The target is a histone acetyltransferase Rv0428c-like SH3 domain-containing protein from Actinomycetes, possibly just one domain of it: MNQALARLAGLPLGTRVVVRYRIPGGSTDALGELAARDALSCTVATRTGEVVVALADVQLAKEVPPPPPRRDRRII

The starting binder is an antibody Fv: VH: QVQLQQSGDDLVKPGASVKLSCKASGYTLTNFHIDWIKQRPGQGLEWIGRIKPSKGKTYYNEIFKGKATLTVDISSSTAYIQLSSLSSEDSAVYFCARGGDHDYGMKYWGQGTSVTVSS VL: DIQMTQSPASLSASVGETVTITCRTSGDIRNDVAWYQQKQGKSPQLLVYNANIEGDGVPSRFSGSGSVTQYTLKISSLQPEDFGNYYCQHGDKLPYTFGGGTKVEIK

In silico complex, binder last:
Amino acid sequence: MNQALARLAGLPLGTRVVVRYRIPGGSTDALGELAARDALSCTVATRTGEVVVALADVQLAKEVPPPPPRRDRRII
Amino acid sequence: QVQLQQSGDDLVKPGASVKLSCKASGYTLTNFHIDWIKQRPGQGLEWIGRIKPSKGKTYYNEIFKGKATLTVDISSSTAYIQLSSLSSEDSAVYFCARGGDHDYGMKYWGQGTSVTVSS
Amino acid sequence: DIQMTQSPASLSASVGETVTITCRTSGDIRNDVAWYQQKQGKSPQLLVYNANIEGDGVPSRFSGSGSVTQYTLKISSLQPEDFGNYYCQHGDKLPYTFGGGTKVEIK
């Protein structure tokens, strides 16, 4: 747990990450660009939208290499 | 905990329709889409389509258009697949799986429903 | 549609061995490949997605690699519970397609 939070704190915004976090009944992943962070949360810009993750719920985080661009950046 | 509970196996006649259910629990249904996958006996996996429960938006593999209809009932947290004009080629196990708006891959799968189309 | 060609169709290995399963694609899928394990009579279980991200709770002996059109699943130190069928699946765009599967058996 502490390693994941240390990684999130150290990565530049815009870095592509996977963040695994606790939800009711299990866990899920947010994969995308690290868009923001503060003392209590981080925001991951996924291909389907931004996901705000409470740092207390983070189970794993790591940097993931970016894929080649698939579409126009101005289309979300 | 996240669970997808599918309806019981069916024995149906050629030409009939069947509607299979996939009840989601342990998470908010409208936050994730549901994919449906077909597996004929002794064969591999075929993606049928996807439904996004929040607005009911559907996407189909072209080979299943006209065969499969995906719907969702948000109030009961249940996704459905209706298979029409059944033939022996439709005899298979049908899985639902939670596809992720927030993750890649299908992490949670139902147990599968076996449909057998008798002559 | 992207065709997924998976090899081998079957393999036999001893407990403790390292095995590799390969999936070749008909076009660049931008690392959007998932790997699943399916034991007889059960539903598939996610092992790896995005080529190299292990699913939650998946043993570390499972790893994925590759890029562009060639991807591999590696099982290091094969265990008795690892027997079953393995499938690759692309998710680059709809429709999704699966590889033909690899049956892994104990020698």

Binder residues are marked HC (heavy chain) or LC (light chain), and unmarked residues belong to the target. Numbering runs sequentially along each chain, without an antibody numbering scheme. All structures and binding effects here, however plausible, are predictions and have not been measured.

The site combines hydrophobic strand residues (V18, L31, V51) with charged ones (R20, D29, K62), beside loops carrying R47, T48 and a proline-rich stretch leading to R70. At the start, CDR-H3 lies against D29, L31 and the R47 loop, CDR-L2 covers V18 and R20, and CDR-L1 reaches P68 and R70. Each round is compared with the parent sequence, the best design so far.

## Round 1: LC G91L

LC G91, in CDR-L3, only grazes R70. What happens when it gains a leucine side chain?

Result: The mutation is computed to be about neutral, and the parent sequence stays. The pose shifts and the leucine finds no lasting partner, so its bulk apparently adds little.

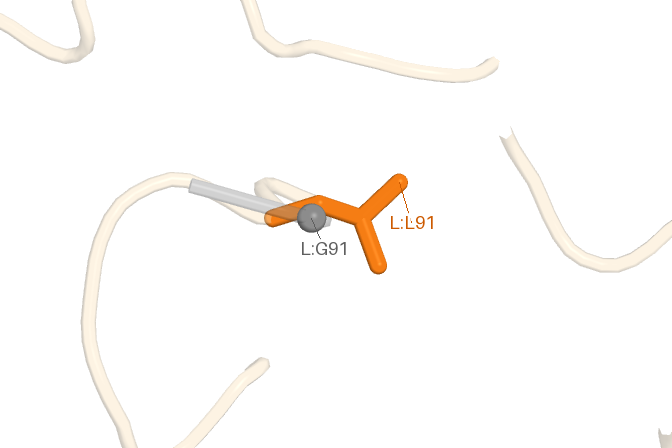
LC G91L is shown with the old side chain gray and the new one orange; target residues, blue elsewhere, are too distant to draw. The close-ups each come from a single predicted structure, whose polar contacts are dashed; the text follows the consensus of the predictions, so the two can differ.

## Round 2: HC Y104Q and LC Y49L

HC Y104, in CDR-H3, rests against L31 and R47, while framework residue LC Y49 hydrogen-bonds to D29. How do glutamine and leucine compare with these tyrosines?

Result: The pair is computed to be unfavorable and is dropped. No reliable pose emerges. Leucine lacks the hydroxyl for D29 and glutamine offers L31 less nonpolar surface, so either could be responsible.

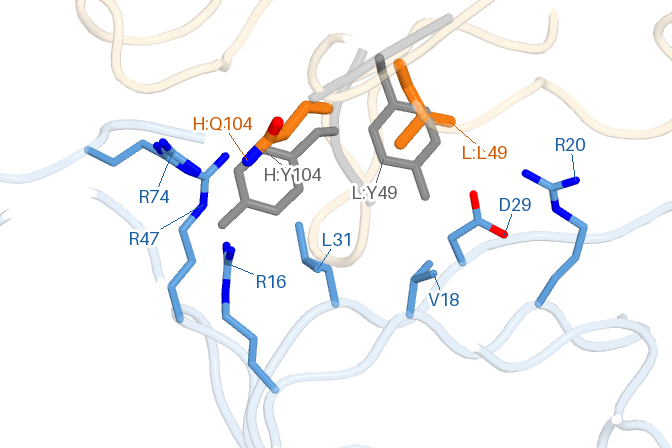
HC Y104Q and LC Y49L appear with target residues including D29, L31 and R47.

## Round 3: HC F32L and HC D103F

HC F32, in CDR-H1, has no stable target contact, and HC D103, in CDR-H3, lies against D29. What follows from leucine at the first and phenylalanine at the second?

Result: Together they are computed to be favorable, and both enter the parent sequence. In a shifted pose, HC F103 still meets D29, its backbone hydrogen-bonds to R47, and HC H102 gains a bond to T46. Removing a carboxylate beside acidic D29 plausibly relieves repulsion, though HC F32L may contribute.

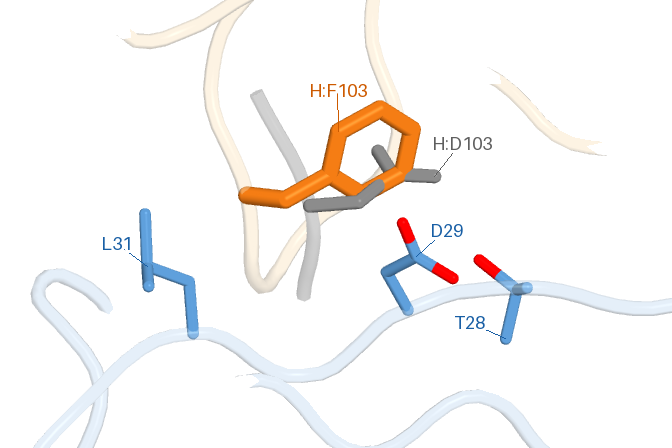
HC D103F is drawn with target T28, D29 and L31.

## Round 4: HC K55N, HC D101N and HC K107E

HC K55, in CDR-H2, has no regular partner. In CDR-H3, the HC D101 backbone bonds to T48, and HC K107 bonds to the backbone of S27. What if two charges are neutralized and the third reversed?

Result: This set is computed to be strongly unfavorable and is discarded. The binder cannot be placed with confidence. Glutamate cannot donate lysine's hydrogen bond, which may be part of the cost.

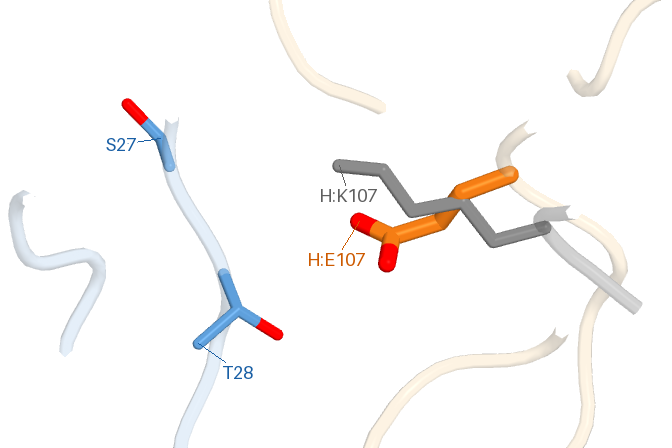
HC K107E appears beside target S27 and T28.

## Round 5: HC D101N

What does HC D101N do alone, at the residue whose backbone bonds to T48?

Result: It is computed to be unfavorable, so aspartate stays. The pose is uncertain. Asparagine has the same backbone, suggesting that the carboxylate itself matters, perhaps by shaping the loop or complementing nearby R47. The larger loss in round 4 probably involves one or both lysine mutations.

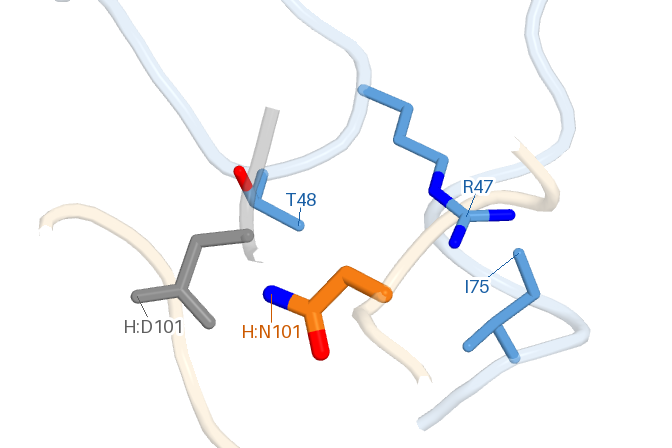
HC D101N is laid onto the parent pose with target R47, T48 and I75.

## Round 6: LC D56F

LC D56, in CDR-L2, touches R20 and S27. Does an acid or an aromatic ring better suit this spot beside an arginine?

Result: Phenylalanine is computed to be favorable and is carried forward. It spreads across R20, S27, T28 and D29, and the neighboring LC G55 backbone gains a hydrogen bond to R20. A flat ring can lie along arginine and strand surfaces, which likely outweighs the lost charge attraction.

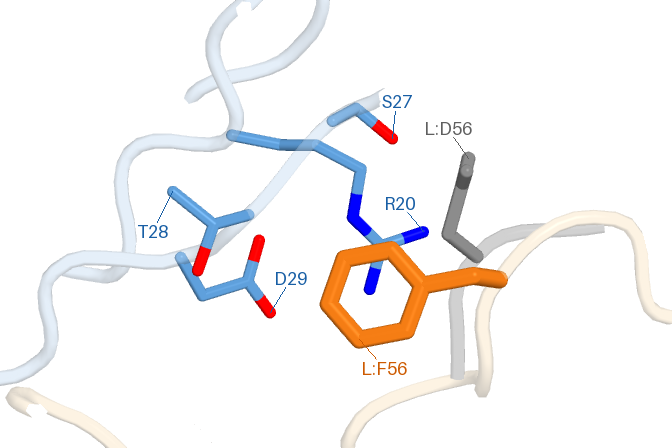
LC D56F is shown with target R20, S27, T28 and D29.

## Round 7: LC Y49L and LC I53F

LC Y49 leans on D29 and hydrogen-bonds to it, while LC I53, in CDR-L2, sits on V18, L31 and V64. What comes of removing one ring and adding another?

Result: The exchange is computed to be strongly unfavorable, leaving the parent sequence unchanged. With no dependable pose, the cause is conjecture: leucine cannot make the D29 bond, and phenylalanine may crowd the hydrophobic patch.

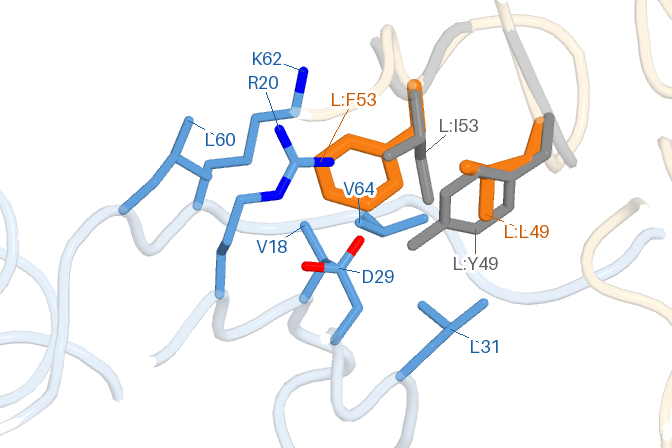
LC I53F and LC Y49L are overlaid on the parent pose, near target V18, D29, L31 and V64.

## Round 8: HC L29S, HC G99Q and LC N52Q

HC L29 in CDR-H1 and HC G99 in CDR-H3 make no persistent contacts, and LC N52 in CDR-L2 just brushes K62. Do mutations at these margins matter?

Result: The trio is computed to be favorable, and all three join the parent sequence. HC Q99 skims R47, and LC Q52 skims K62 and P65. Backbone hydrogen bonds appear from HC Q1 to P24 and from HC G100 to R47, while HC H102 loses its bond to T46. The benefit may come indirectly from loops settling, and no single mutation can be credited.

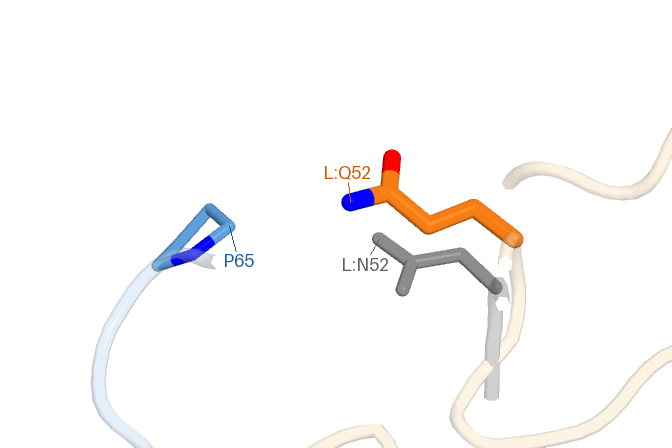
LC N52Q is drawn beside target P65.

## Round 9: LC F56D and LC K93S

LC F56 covers R20 and S27 through D29, whereas LC K93, in CDR-L3, has no consistent contact. How does the design fare with aspartate restored and the lysine changed to serine?

Result: The combination is computed to be unfavorable and is not kept. LC D56 contacts only R20, the LC G55 bond disappears, and LC S93 grazes R74. Lost ring packing is the likely cause.

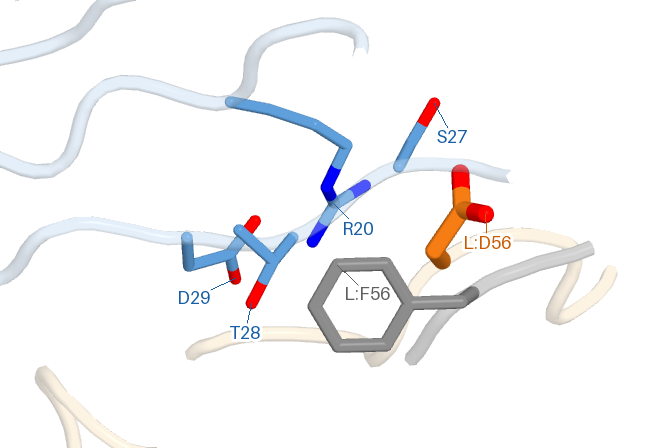
LC F56D appears with target R20, S27, T28 and D29.

## Round 10: LC K93S

LC K93 has no steady hold on the target. What does serine do here by itself?

Result: The change is computed to be essentially neutral, and the parent sequence keeps lysine. Serine finds no stable contact either, which points to LC F56D as the cost in round 9.

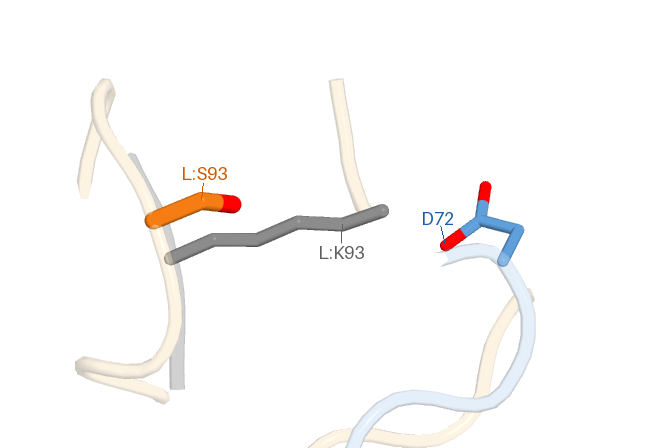
LC K93S is shown near target D72.

## Round 11: HC H33Y, HC F103D and LC F56D

HC H33, in CDR-H1, lacks a lasting contact. HC F103 meets D29 and R47, and LC F56 spans R20 and S27 through D29. What if the histidine becomes tyrosine and both phenylalanines revert?

Result: These mutations are computed to be strongly unfavorable, and none is retained. HC Y33 stays unengaged. LC D56 forms a salt bridge with R20 and a hydrogen bond to S27, and HC Q99 bonds to R47, but the LC G55 bond is lost and HC D103 puts like charge beside D29. The new polar contacts seemingly cannot repay repulsion and lost packing.

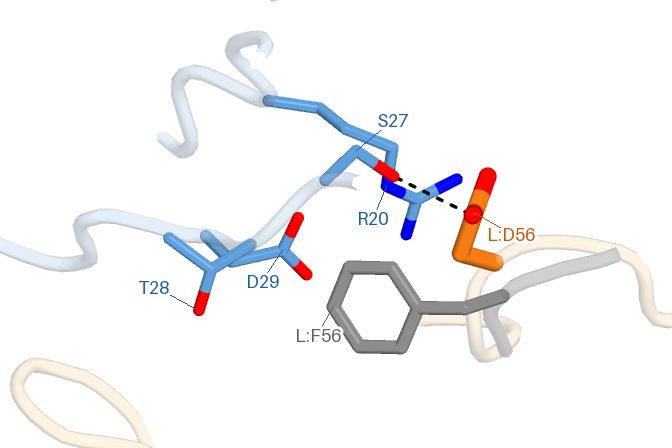
LC F56D is drawn against target R20, S27, T28 and D29.

## Round 12: LC D32L, LC I53M and LC G55S

LC D32, in CDR-L1, has no fixed partner, LC I53 contacts V18, L31 and V64, and the LC G55 backbone bonds to R20. How do leucine, methionine and serine fit?

Result: The set is computed to be strongly unfavorable and is set aside. No trustworthy pose is found. Flexible methionine may fit the patch less snugly, or serine may disturb a turn that glycine allows, but the effects cannot be separated.

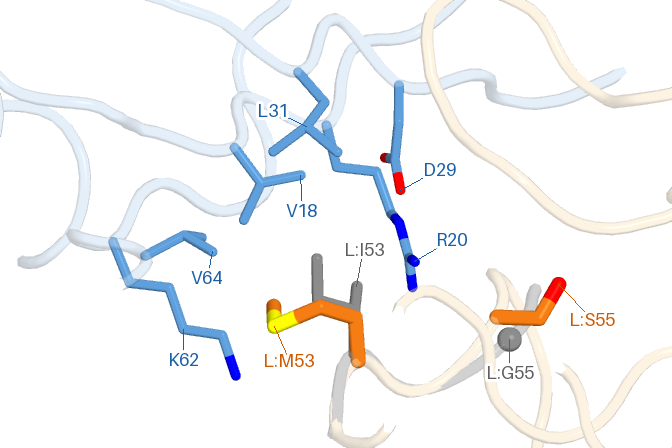
LC I53M and LC G55S are laid onto the parent pose, near target V18, R20, L31 and V64.

## Round 13: LC D32S, LC G91R and LC D92E

LC D32 and LC G91 make no sustained contacts, while LC D92, in CDR-L3, holds R70 by a salt bridge and a backbone hydrogen bond. What does rearranging these charges do?

Result: It is computed to be strongly unfavorable, so the parent sequence stands. LC S32 and LC R91 find no partners, and LC E92 hardly reaches R70. HC H102 regains its T46 bond, but LC R30 loses one to P68, and HC G100 and HC F103 lose theirs to R47. A longer acid and a more positive neighborhood may both displace R70.

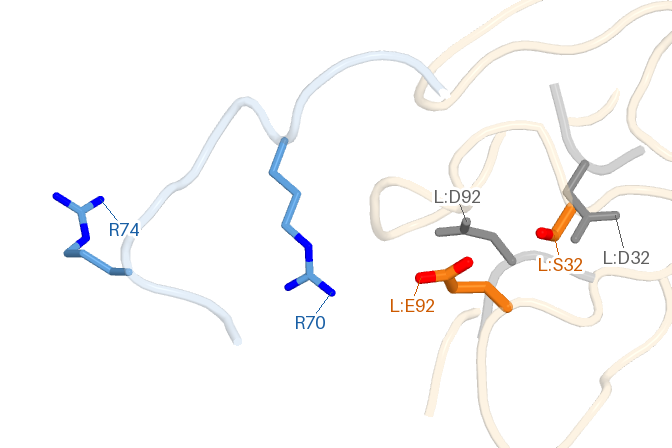
LC D92E and LC D32S appear with target R70 and R74.

## Round 14: HC K107R and LC G55A

HC K107 bonds to the backbone of S27, and LC G55 bonds through its own backbone to R20. How does the interface respond to two conservative mutations?

Result: The pair is computed to be unfavorable and is left behind. Both bonds vanish, LC F56 slips off T28 and D29, and LC D92 loses its backbone bond to R70. Alanine may bend CDR-L2, or arginine may not fit where lysine does.

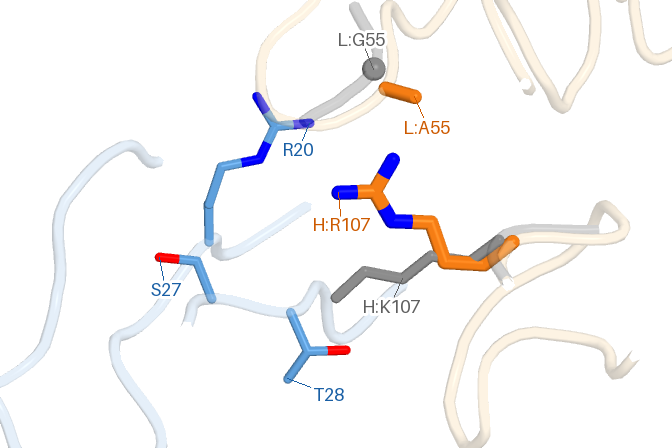
HC K107R and LC G55A are shown with target R20, S27 and T28.

## Round 15: HC F103L and LC D32E

HC F103 rests on D29 and bonds through its backbone to R47, while LC D32 has no regular contact. What do a smaller hydrophobe and a longer acid bring?

Result: Jointly they are computed to be strongly unfavorable, and neither is adopted. LC E32 gains a salt bridge with R70 and HC L103 still touches D29. However, backbone bonds from HC positions 100 and 103 to R47 and from HC D101 to T48 disappear, and HC H102 leaves A30. The ring may help brace CDR-H3, although LC D32E could share the blame.

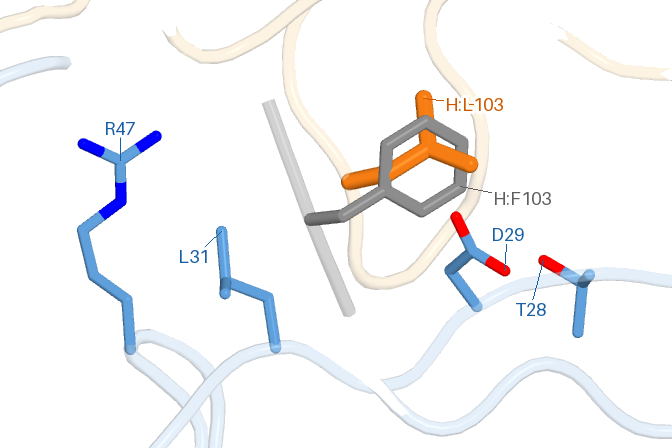
HC F103L is drawn with target T28, D29, L31 and R47.

## Round 16: HC D101G, HC F103D and LC F56D

The HC D101 backbone bonds to R47 and T48, HC F103 meets D29 and R47, and LC F56 covers R20 and S27 through D29. What happens with glycine at the first and aspartate at the others?

Result: The variant is computed to be strongly unfavorable, and the parent sequence remains. In a shifted pose, HC G101 grazes T28, HC D103 touches L31 and forms a salt bridge with R47, and LC D56 touches R20 and bonds to S27. HC G100 trades R47 for T28, and HC Q1 releases P24. A looser CDR-H3 may compound the loss of both rings.

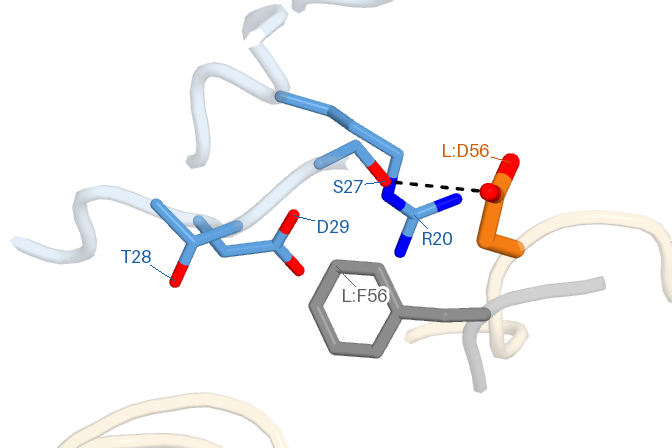
LC F56D appears beside target R20, S27, T28 and D29.

## What the predictions favor

The best design comes from round 8 and is predicted to bind far better than the start. It carries HC L29S, HC F32L, HC G99Q, HC D103F, LC N52Q and LC D56F.

Its sequence is: VH: QVQLQQSGDDLVKPGASVKLSCKASGYTSTNLHIDWIKQRPGQGLEWIGRIKPSKGKTYYNEIFKGKATLTVDISSSTAYIQLSSLSSEDSAVYFCARQGDHFYGMKYWGQGTSVTVSS VL: DIQMTQSPASLSASVGETVTITCRTSGDIRNDVAWYQQKQGKSPQLLVYNAQIEGFGVPSRFSGSGSVTQYTLKISSLQPEDFGNYYCQHGDKLPYTFGGGTKVEIK

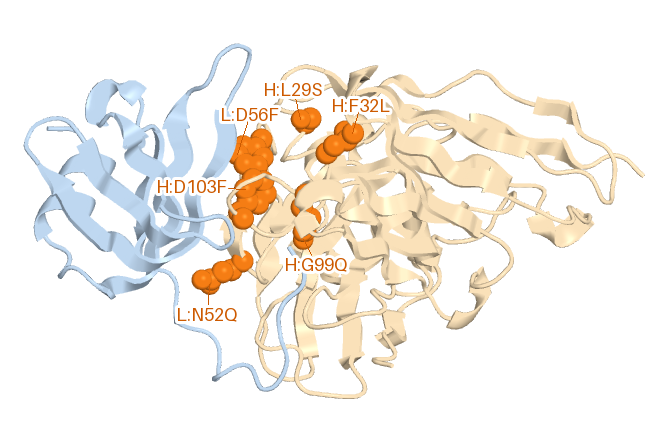
The final complex shows the target in pale blue and the binder in pale orange, with side chains that differ from the start as orange spheres.

The predictions favor aromatic rings around D29: phenylalanine at LC 56, the clearest single gain, and probably at HC 103. In CDR-H3 they favor aspartate at HC 101, within a loop whose backbone grips R47 and T48, while HC H102 and HC Y104 engage L31 and HC K107 reaches S27. On the light chain, the modelled interface uses the LC Y49 hydroxyl at D29, branched LC I53 on the hydrophobic patch, the backbones of LC E54 and LC G55 at R20, and LC R30 and the short acid LC D92 along the R70 loop.

The predictions argue against returning acids to HC 103 and LC 56, removing the HC 101 carboxylate, replacing the interface tyrosines or enlarging LC G55, though most of this evidence comes from combined mutations. They favor preserving packing and backbone hydrogen bonds over adding a salt bridge at their expense.